# Designing a minibinder against a Pantoea S-type pyocin domain protein

The target is an S-type pyocin domain-containing protein from Pantoea, possibly just one domain of it.

Target sequence: MLSNSYGETNARGKYSGREYNKDKAGGPIQELDWRTASIDREGVDKVKLHTGRFGESSENTVMIDRLEKILTGELQATDTDKRFYTHEVRELERYRSLGVSDGSVPENNYEVWNNTHTATLEYYKLSSDEALLYAPEALNPLE

Starting minibinder, 76 residues: SLTAAQKKRLLNRFLAGHEPPVRFMLQQWLNKVIVKDLTEAEVKKRFEDYVEKQGMHDITDEIIEEKTKLVMELMQ

The predicted pose of the binder on its target:
């Protein structure tokens, strides 16, 4: 259903149900498998760069701290860690495809984020459930 | 004036229903607005303009009305 929303949308994610603009999402959707993710320093640095464009959030801080511990061997990667990691790396790639400089914040940041985020969820056939990308400790309430 | 606990509860209500990147965007906007001496109509207009500029297509007029009232409570 179309709403009185702002920003143009022309598609709905098959798995996420999210409305987005498929023509401004950074290219065609591929079929990928998050289970094969290999978490390494280069990728974690990409995650930090990309999440940093959205400012600090407690959720992302927790997940990035987890990724750092996974790199040192202090923590074993869970399925959620792999989904978060590969999602953020692929979303950065879509930002790059749209011509957004690394770490920059476009004026229509929500629109760019929503389109790339939705397309990236479709890569992995993921719903919009935050628990798919965020460990329980990352989803603590703001209070 | 509001206590810290009261402000935190109002902030959480204002941010409710949004994903982490959206909550961050809204909080940054709120921080800029709340320090100004604005009427409810002026807050609503600024919120509408921000939503449009960002392309926040799933924030409806109803949500804007409801959350504008929360901003006014935070400004007390």
């Amino acid at each position: 259903m179309l709403s009185n929303s702002y920003g143009e949308t022309n598609a709905r994610g098959k798995y996420s149900g999210r409305e987005y603009n498929k023509d401004k999402a950074g290219g065609p959707i591929q079929e990928l498998d998050w289970r094969t993710a290999s978490i390494d320093r280069e990728g974690v640095d990409k995650v930090k760069l990309h999440t940093g464009r959205f400012g600090e959030s407690s959720e992302n801080t927790v997940m990035i701290d987890r990724l750092e511990k996974i790199l040192t061997g202090e923590l074993q990667a869970t399925d959620t860690d792999k989904r978060f990691y590969t999602h953020e790396v692929r979303e950065l790639e879509r930002y790059r495809s749209l011509g957004v400089s690394d770490g920059s914040v476009p004026e229509n940041n929500y629109e760019v984020w929503n389109n790339t985020h939705t397309a990236t969820l479709e890569y992995y056939k993921l719903s919009s459930d935050e628990a798919l990308l965020y460990a329980p400790e990352a989803l603590n309430p703001l209070e | 004036s509001l206590t810290a606990a009261q402000k935190k509860r109002l902030l959480n209500r204002f941010l409710a229903g949004h994903e982490p990147p959206v909550r961050f965007m809204l909080q940054q906007w709120l921080n800029k607005v709340i320090v100004k001496d604005l009427t409810e109509a002026e807050v609503k207009k600024r919120f509408e303009d921000y939503v449009e500029k960002q392309g926040m297509h799933d924030i409806t007029d109803e949500i804007i009305e409801e959350k504008t009232k929360l901003v006014m409570e935070l400004m007390q």

The site centers on the target's aromatic F54, Y110 and W113, flanked by charged R18 and E59. Binder helix 2 covers the aromatics, while helix 3 and the following loop reach target Y6, T9, E19, Y110 and E111. All structures and binding outcomes here are computed predictions, with no measurements behind them.

## 1. K53R

K53R leaves predicted affinity about the same. Lysine in binder helix 3 only grazes target E107 and N108, and arginine adds just a glancing contact with Y6. The charge is conserved and neither side chain engages firmly. The starting design remains the incumbent, the best design so far and the parent of the next mutant.

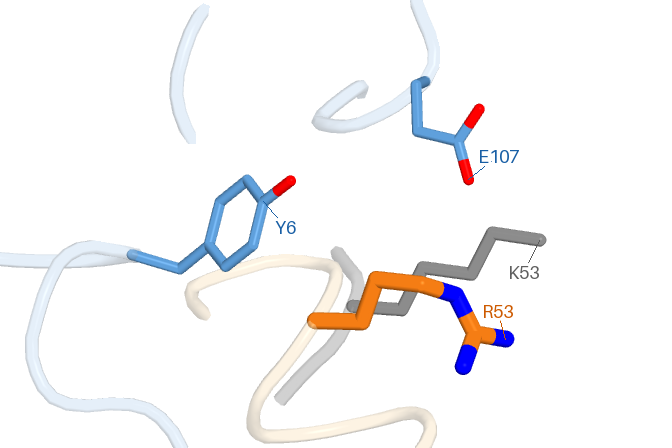
K53R near target Y6 and E107, with the old side chain gray, the new one orange and target residues blue. In every panel, a dashed line is a polar contact in that particular model; the description keeps to bonds found in a majority of the models.

## 2. P21I

P21I is far less likely to bind, by the model. Proline, early in helix 2, rests against target F54 and W113, whereas the isoleucine mutant cannot be placed reliably. A β-branched side chain may fit this helix start poorly.

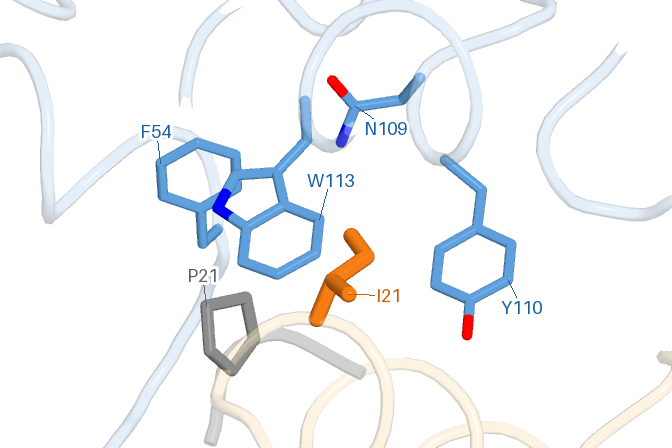
P21I with target F54, N109, Y110 and W113.

## 3. P21E

P21E is expected to enhance affinity greatly and becomes the incumbent. Glutamate keeps the packing against target F54 and W113, and binder K53 gains a salt bridge to target E107. Glutamate often suits a helix's first turn, which may help. However, it also lies near the negatively charged target E88, so the contacts do not fully explain the gain.

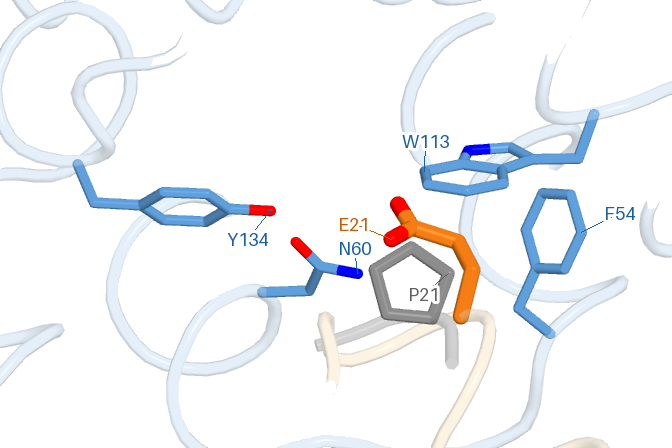
P21E among target F54, N60, W113 and Y134.

## 4. H57K

H57K performs on a par with the incumbent in silico and is not kept. The loop histidine lies against target T9, E19 and Y110, while lysine only brushes G7 and T9. Binder Q54 gains packing on target Y110 but loses its backbone hydrogen bond to E111, and binder D58 loses its bond to Y110. These loop contacts appear replaceable.

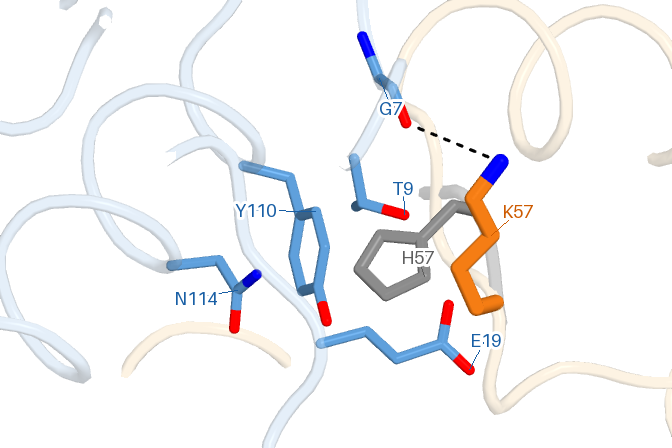
H57K beside target G7, T9, E19 and Y110.

## 5. E21G

With E21G, the modelled interface deteriorates sharply. Glycine removes the side chain that meets target F54 and W113, and no dependable binding arrangement emerges. Lost packing and a more flexible helix 2 are both plausible causes.

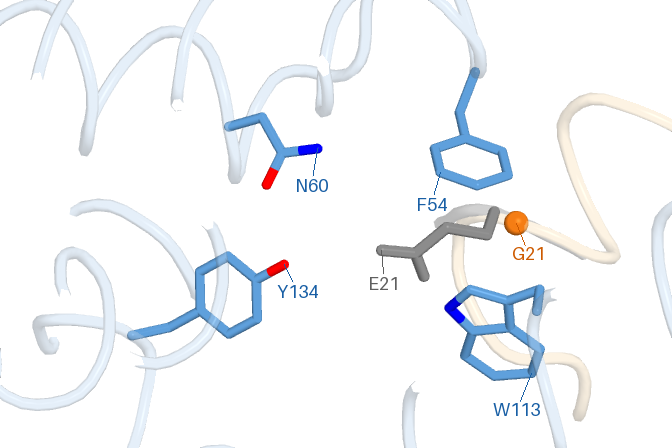
E21G laid onto the earlier design's pose, with target F54 and W113.

## 6. H57R

H57R makes little difference to expected affinity, so the incumbent stands. Arginine trades histidine's packing for a hydrogen bond to the backbone of target G7. Binder Q54 and D58 shift their contacts as they do with lysine, and binder K53 stops packing against target E107. Position 57 seems to tolerate long, basic side chains.

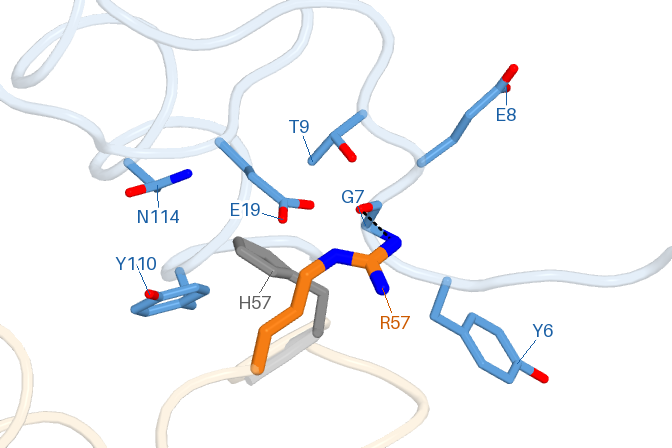
H57R near target G7, T9, E19 and Y110.

## 7. G55K+H57K

G55K+H57K is predicted to bind more weakly. In the binder loop, K55 packs against target Y6 and G7, which glycine only skims. K57 retains just a faint contact with target E19, and binder D58 loses its hydrogen bond to target Y110. Since H57K alone is neutral, G55K is the likely liability, perhaps because the loop needs glycine's backbone freedom.

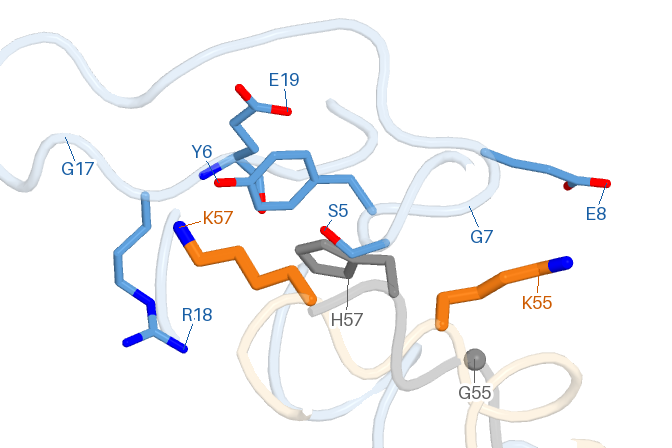
G55K+H57K with target Y6, G7 and E19.

## 8. H57K+T68V

H57K+T68V outperforms the incumbent in silico, and both changes are carried forward. K57 keeps histidine's packing on target T9 and E19, though not Y110, and binder Q54 settles against target N108 and Y110. Binder K53 loses packing on target E107, while binder Q54 and D58 lose hydrogen bonds to target E111 and Y110, respectively.

The neutral result for H57K alone points to T68V, at least in this pairing. Neither threonine nor valine at this helix 4 position contacts the target steadily, so the effect is presumably indirect, through the binder's fold.

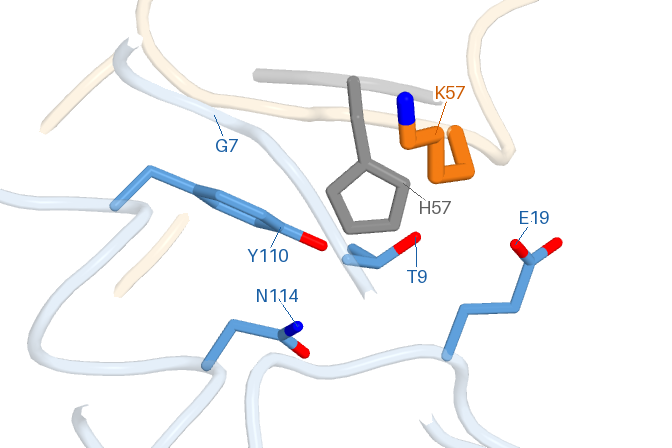
The H57K change with target T9, E19 and Y110.

## 9. M25F

M25F is predicted to bind more tightly and becomes the incumbent. Methionine in helix 2 touches target F54, N109, Y110 and W113; phenylalanine keeps these contacts and also reaches V105. Binder Q28 and Y50 gain hydrogen bonds to target N109. The broad, rigid ring probably fills this aromatic patch more completely.

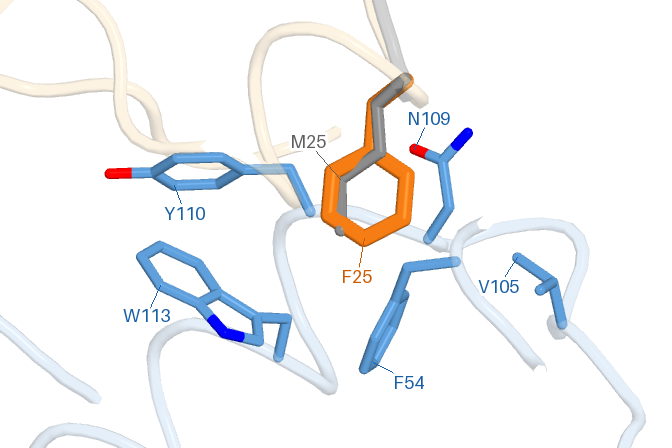
M25F among target F54, V105, N109, Y110 and W113.

## 10. E21K+Q54K

E21K+Q54K is much less likely to bind, by the model. In the incumbent, E21 lies on target F54 and W113, while Q54 in helix 3 hydrogen-bonds to the target backbone at E107, N109, Y110 and E111. The mutant has no reliable docked position. Lysine reverses the charge at 21 and cannot accept hydrogen bonds as glutamine does at 54, but neither change can be singled out.

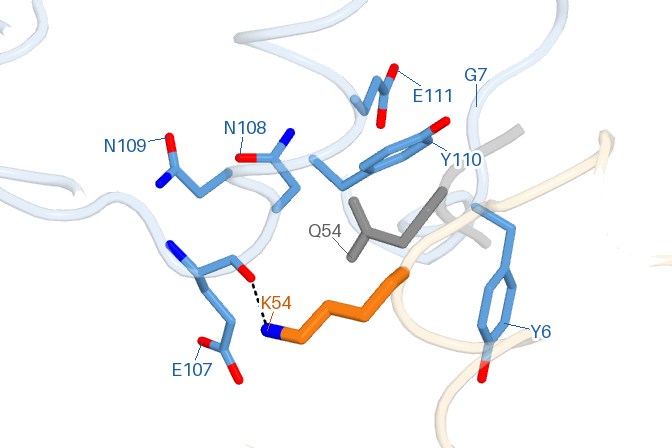
The Q54K change beside target E107, N109, Y110 and E111.

## 11. F25L+Q54I

F25L+Q54I underperforms by a wide margin in silico. Leucine removes the ring from the target's aromatic patch, and isoleucine removes the amide facing the target backbone around N109. No trustworthy complex is predicted, and either loss could be responsible.

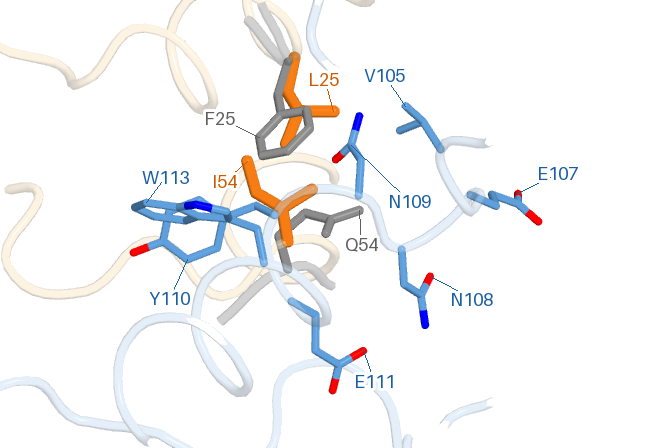
F25L+Q54I superposed on the earlier design's pose, with target V105, N109, Y110 and W113.

## 12. F25N

F25N is expected to reduce affinity severely. Phenylalanine spans target F54, V105, N109, Y110 and W113, whereas the asparagine mutant finds no convincing placement. A small polar amide is probably a poor match for this largely hydrophobic surface.

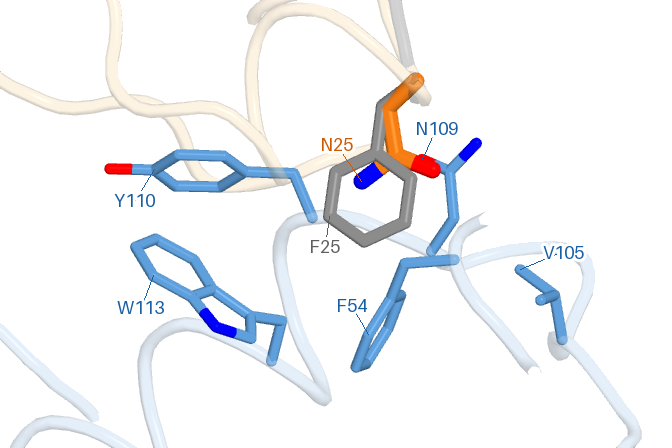
F25N laid onto the earlier design's pose, with target F54, V105, Y110 and W113.

## 13. Y50M+M56A

The modelled interface deteriorates with Y50M+M56A. In helix 3, methionine loses tyrosine's hydrogen bond to target N109 and makes no lasting contact. In the loop, alanine still meets target Y110, with less surface to offer than methionine. Other contacts rearrange: binder D58 gains a salt bridge to target R18, for example, while binder F25 leaves target V105. The cost cannot be assigned to either change alone.

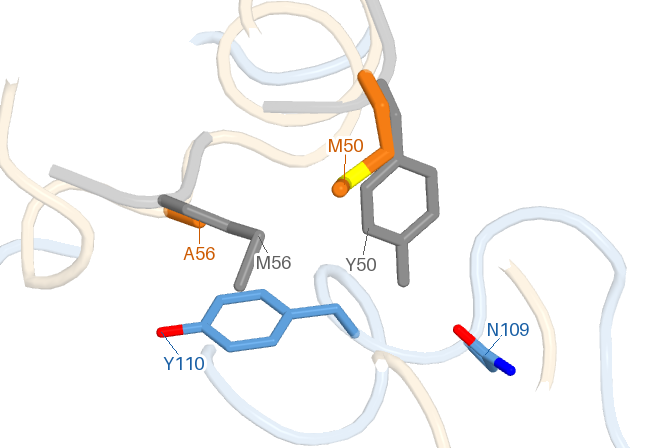
Y50M+M56A with target N109 and Y110.

## 14. E21L

E21L is predicted to bind far more weakly. Leucine might seem suited to glutamate's place on target F54 and W113, yet the mutant cannot be positioned with confidence. Together with P21I, this suggests that hydrophobic bulk is not what position 21 needs.

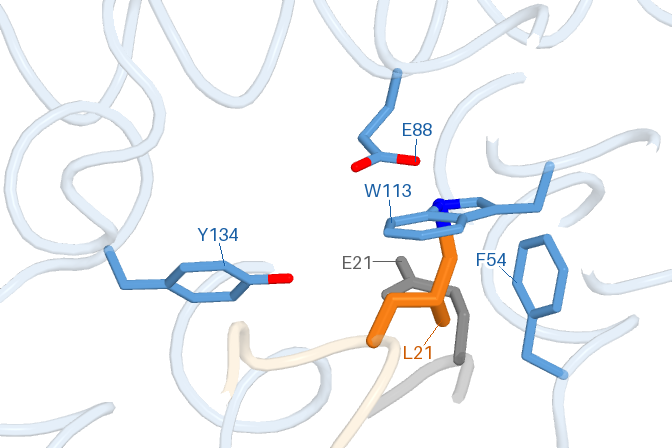
E21L near target F54, E88, W113 and Y134.

## 15. F25L

F25L is expected to reduce affinity greatly. Leucine still touches target N109 and Y110 but loses F54, V105 and W113. Hydrogen bonds from binder Q28 and Y50 to target N109 disappear, as does the backbone bond from binder K53 to target G7. Leucine seems to lack the reach of phenylalanine or methionine. This change could account for mutant 11 by itself, leaving the effect of Q54I unknown.

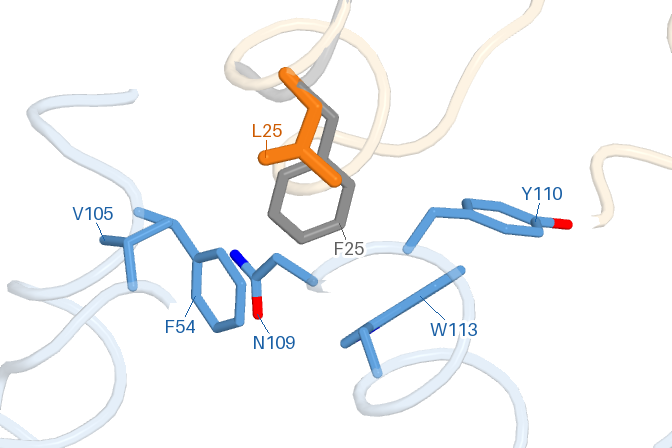
F25L with target F54, V105, N109, Y110 and W113.

## 16. E52P

E52P underperforms heavily in silico. Glutamate in helix 3 only grazes target Y6 and G7. Proline packs against Y6, but neighboring binder K53 loses its salt bridge to target E107. Lacking a backbone NH, proline probably distorts the helix turn that presents binder K53 and Q54.

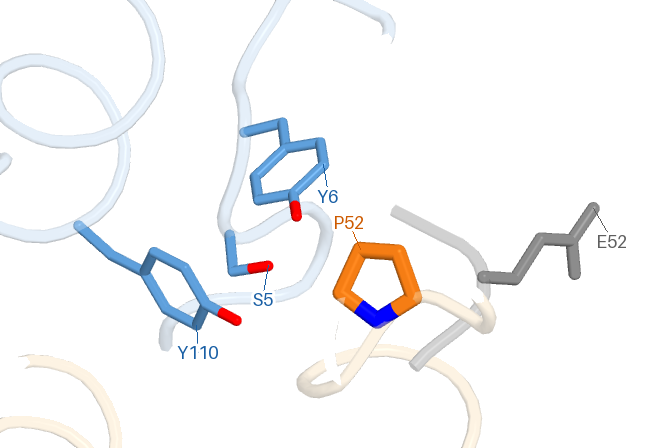
E52P, with the old binder laid onto the new pose, near target S5, Y6 and Y110.

## 17. E19D

E19D leaves modelled affinity essentially unchanged and is not adopted. The shorter acid, in the loop before helix 2, stays against target W113 but loses the salt bridge to target R18. That bridge apparently contributes little.

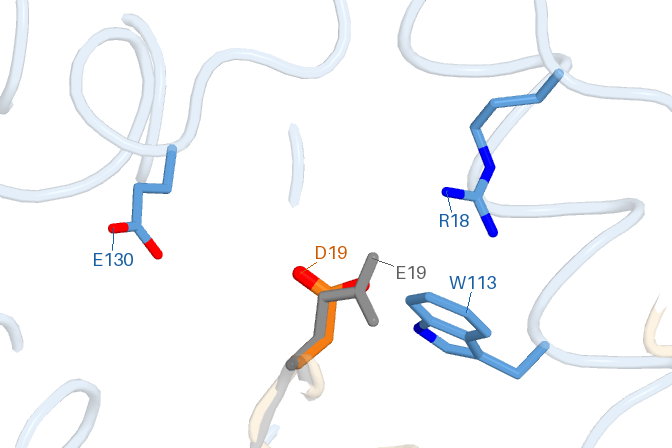
Binder E19D with target R18, W113 and E130.

## 18. F25S

F25S is predicted to bind much more weakly. Serine hydrogen-bonds to target N109 but gives up the ring's packing, and binder Q28, Y50 and Q54 lose their bonds to N109. Binder F24 now reaches target V105, which seemingly cannot make up for the vacated space.

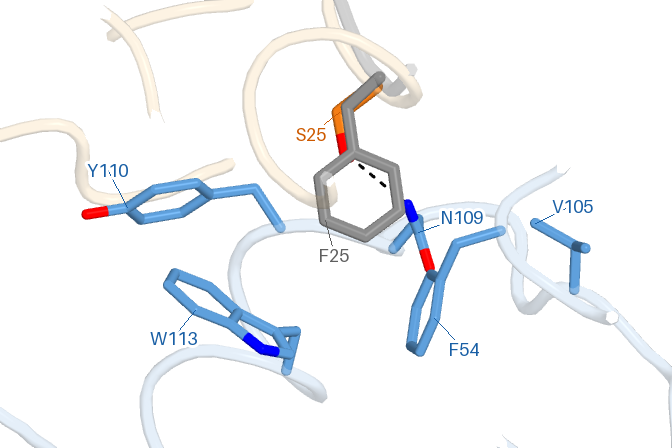
F25S among target F54, V105, N109, Y110 and W113.

## The final design and what the target wants

The best design carries P21E+M25F+H57K+T68V. It is predicted to bind far more tightly than the start, with a confidently modelled interface.

Final sequence: SLTAAQKKRLLNRFLAGHEPEVRFFLQQWLNKVIVKDLTEAEVKKRFEDYVEKQGMKDITDEIIEEKVKLVMELMQ

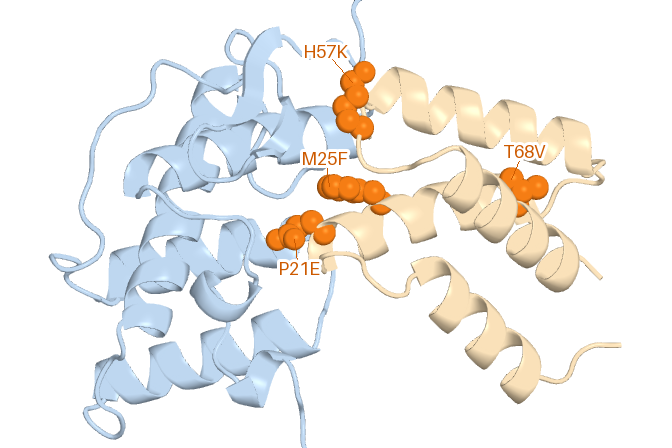
The final complex, with the target pale blue, the binder pale orange and side chains that differ from the start as orange spheres.

The predictions favor a binder whose helix 2 covers target F54, Y110 and W113. Binder position 25 does best with a large aromatic side chain: phenylalanine leads, methionine is workable, and leucine or small polar residues fare badly. At position 21, glutamate is strongly preferred to proline despite nearby target E88, while glycine, leucine and isoleucine are choices to avoid.

Around this core, the favored design uses binder Q28, Y50 and Q54 to hydrogen-bond with target N109 and the adjoining backbone, though none is tested alone. Binder R23 and K53 pair with target E59 and E107. Away from the interface, valine is favored at binder 68 alongside K57.

The models tolerate histidine, lysine or arginine at binder 57 and either acid at 19. They disfavor proline at 52, lysine at 55 alongside K57, and the combined loss of Y50 and M56.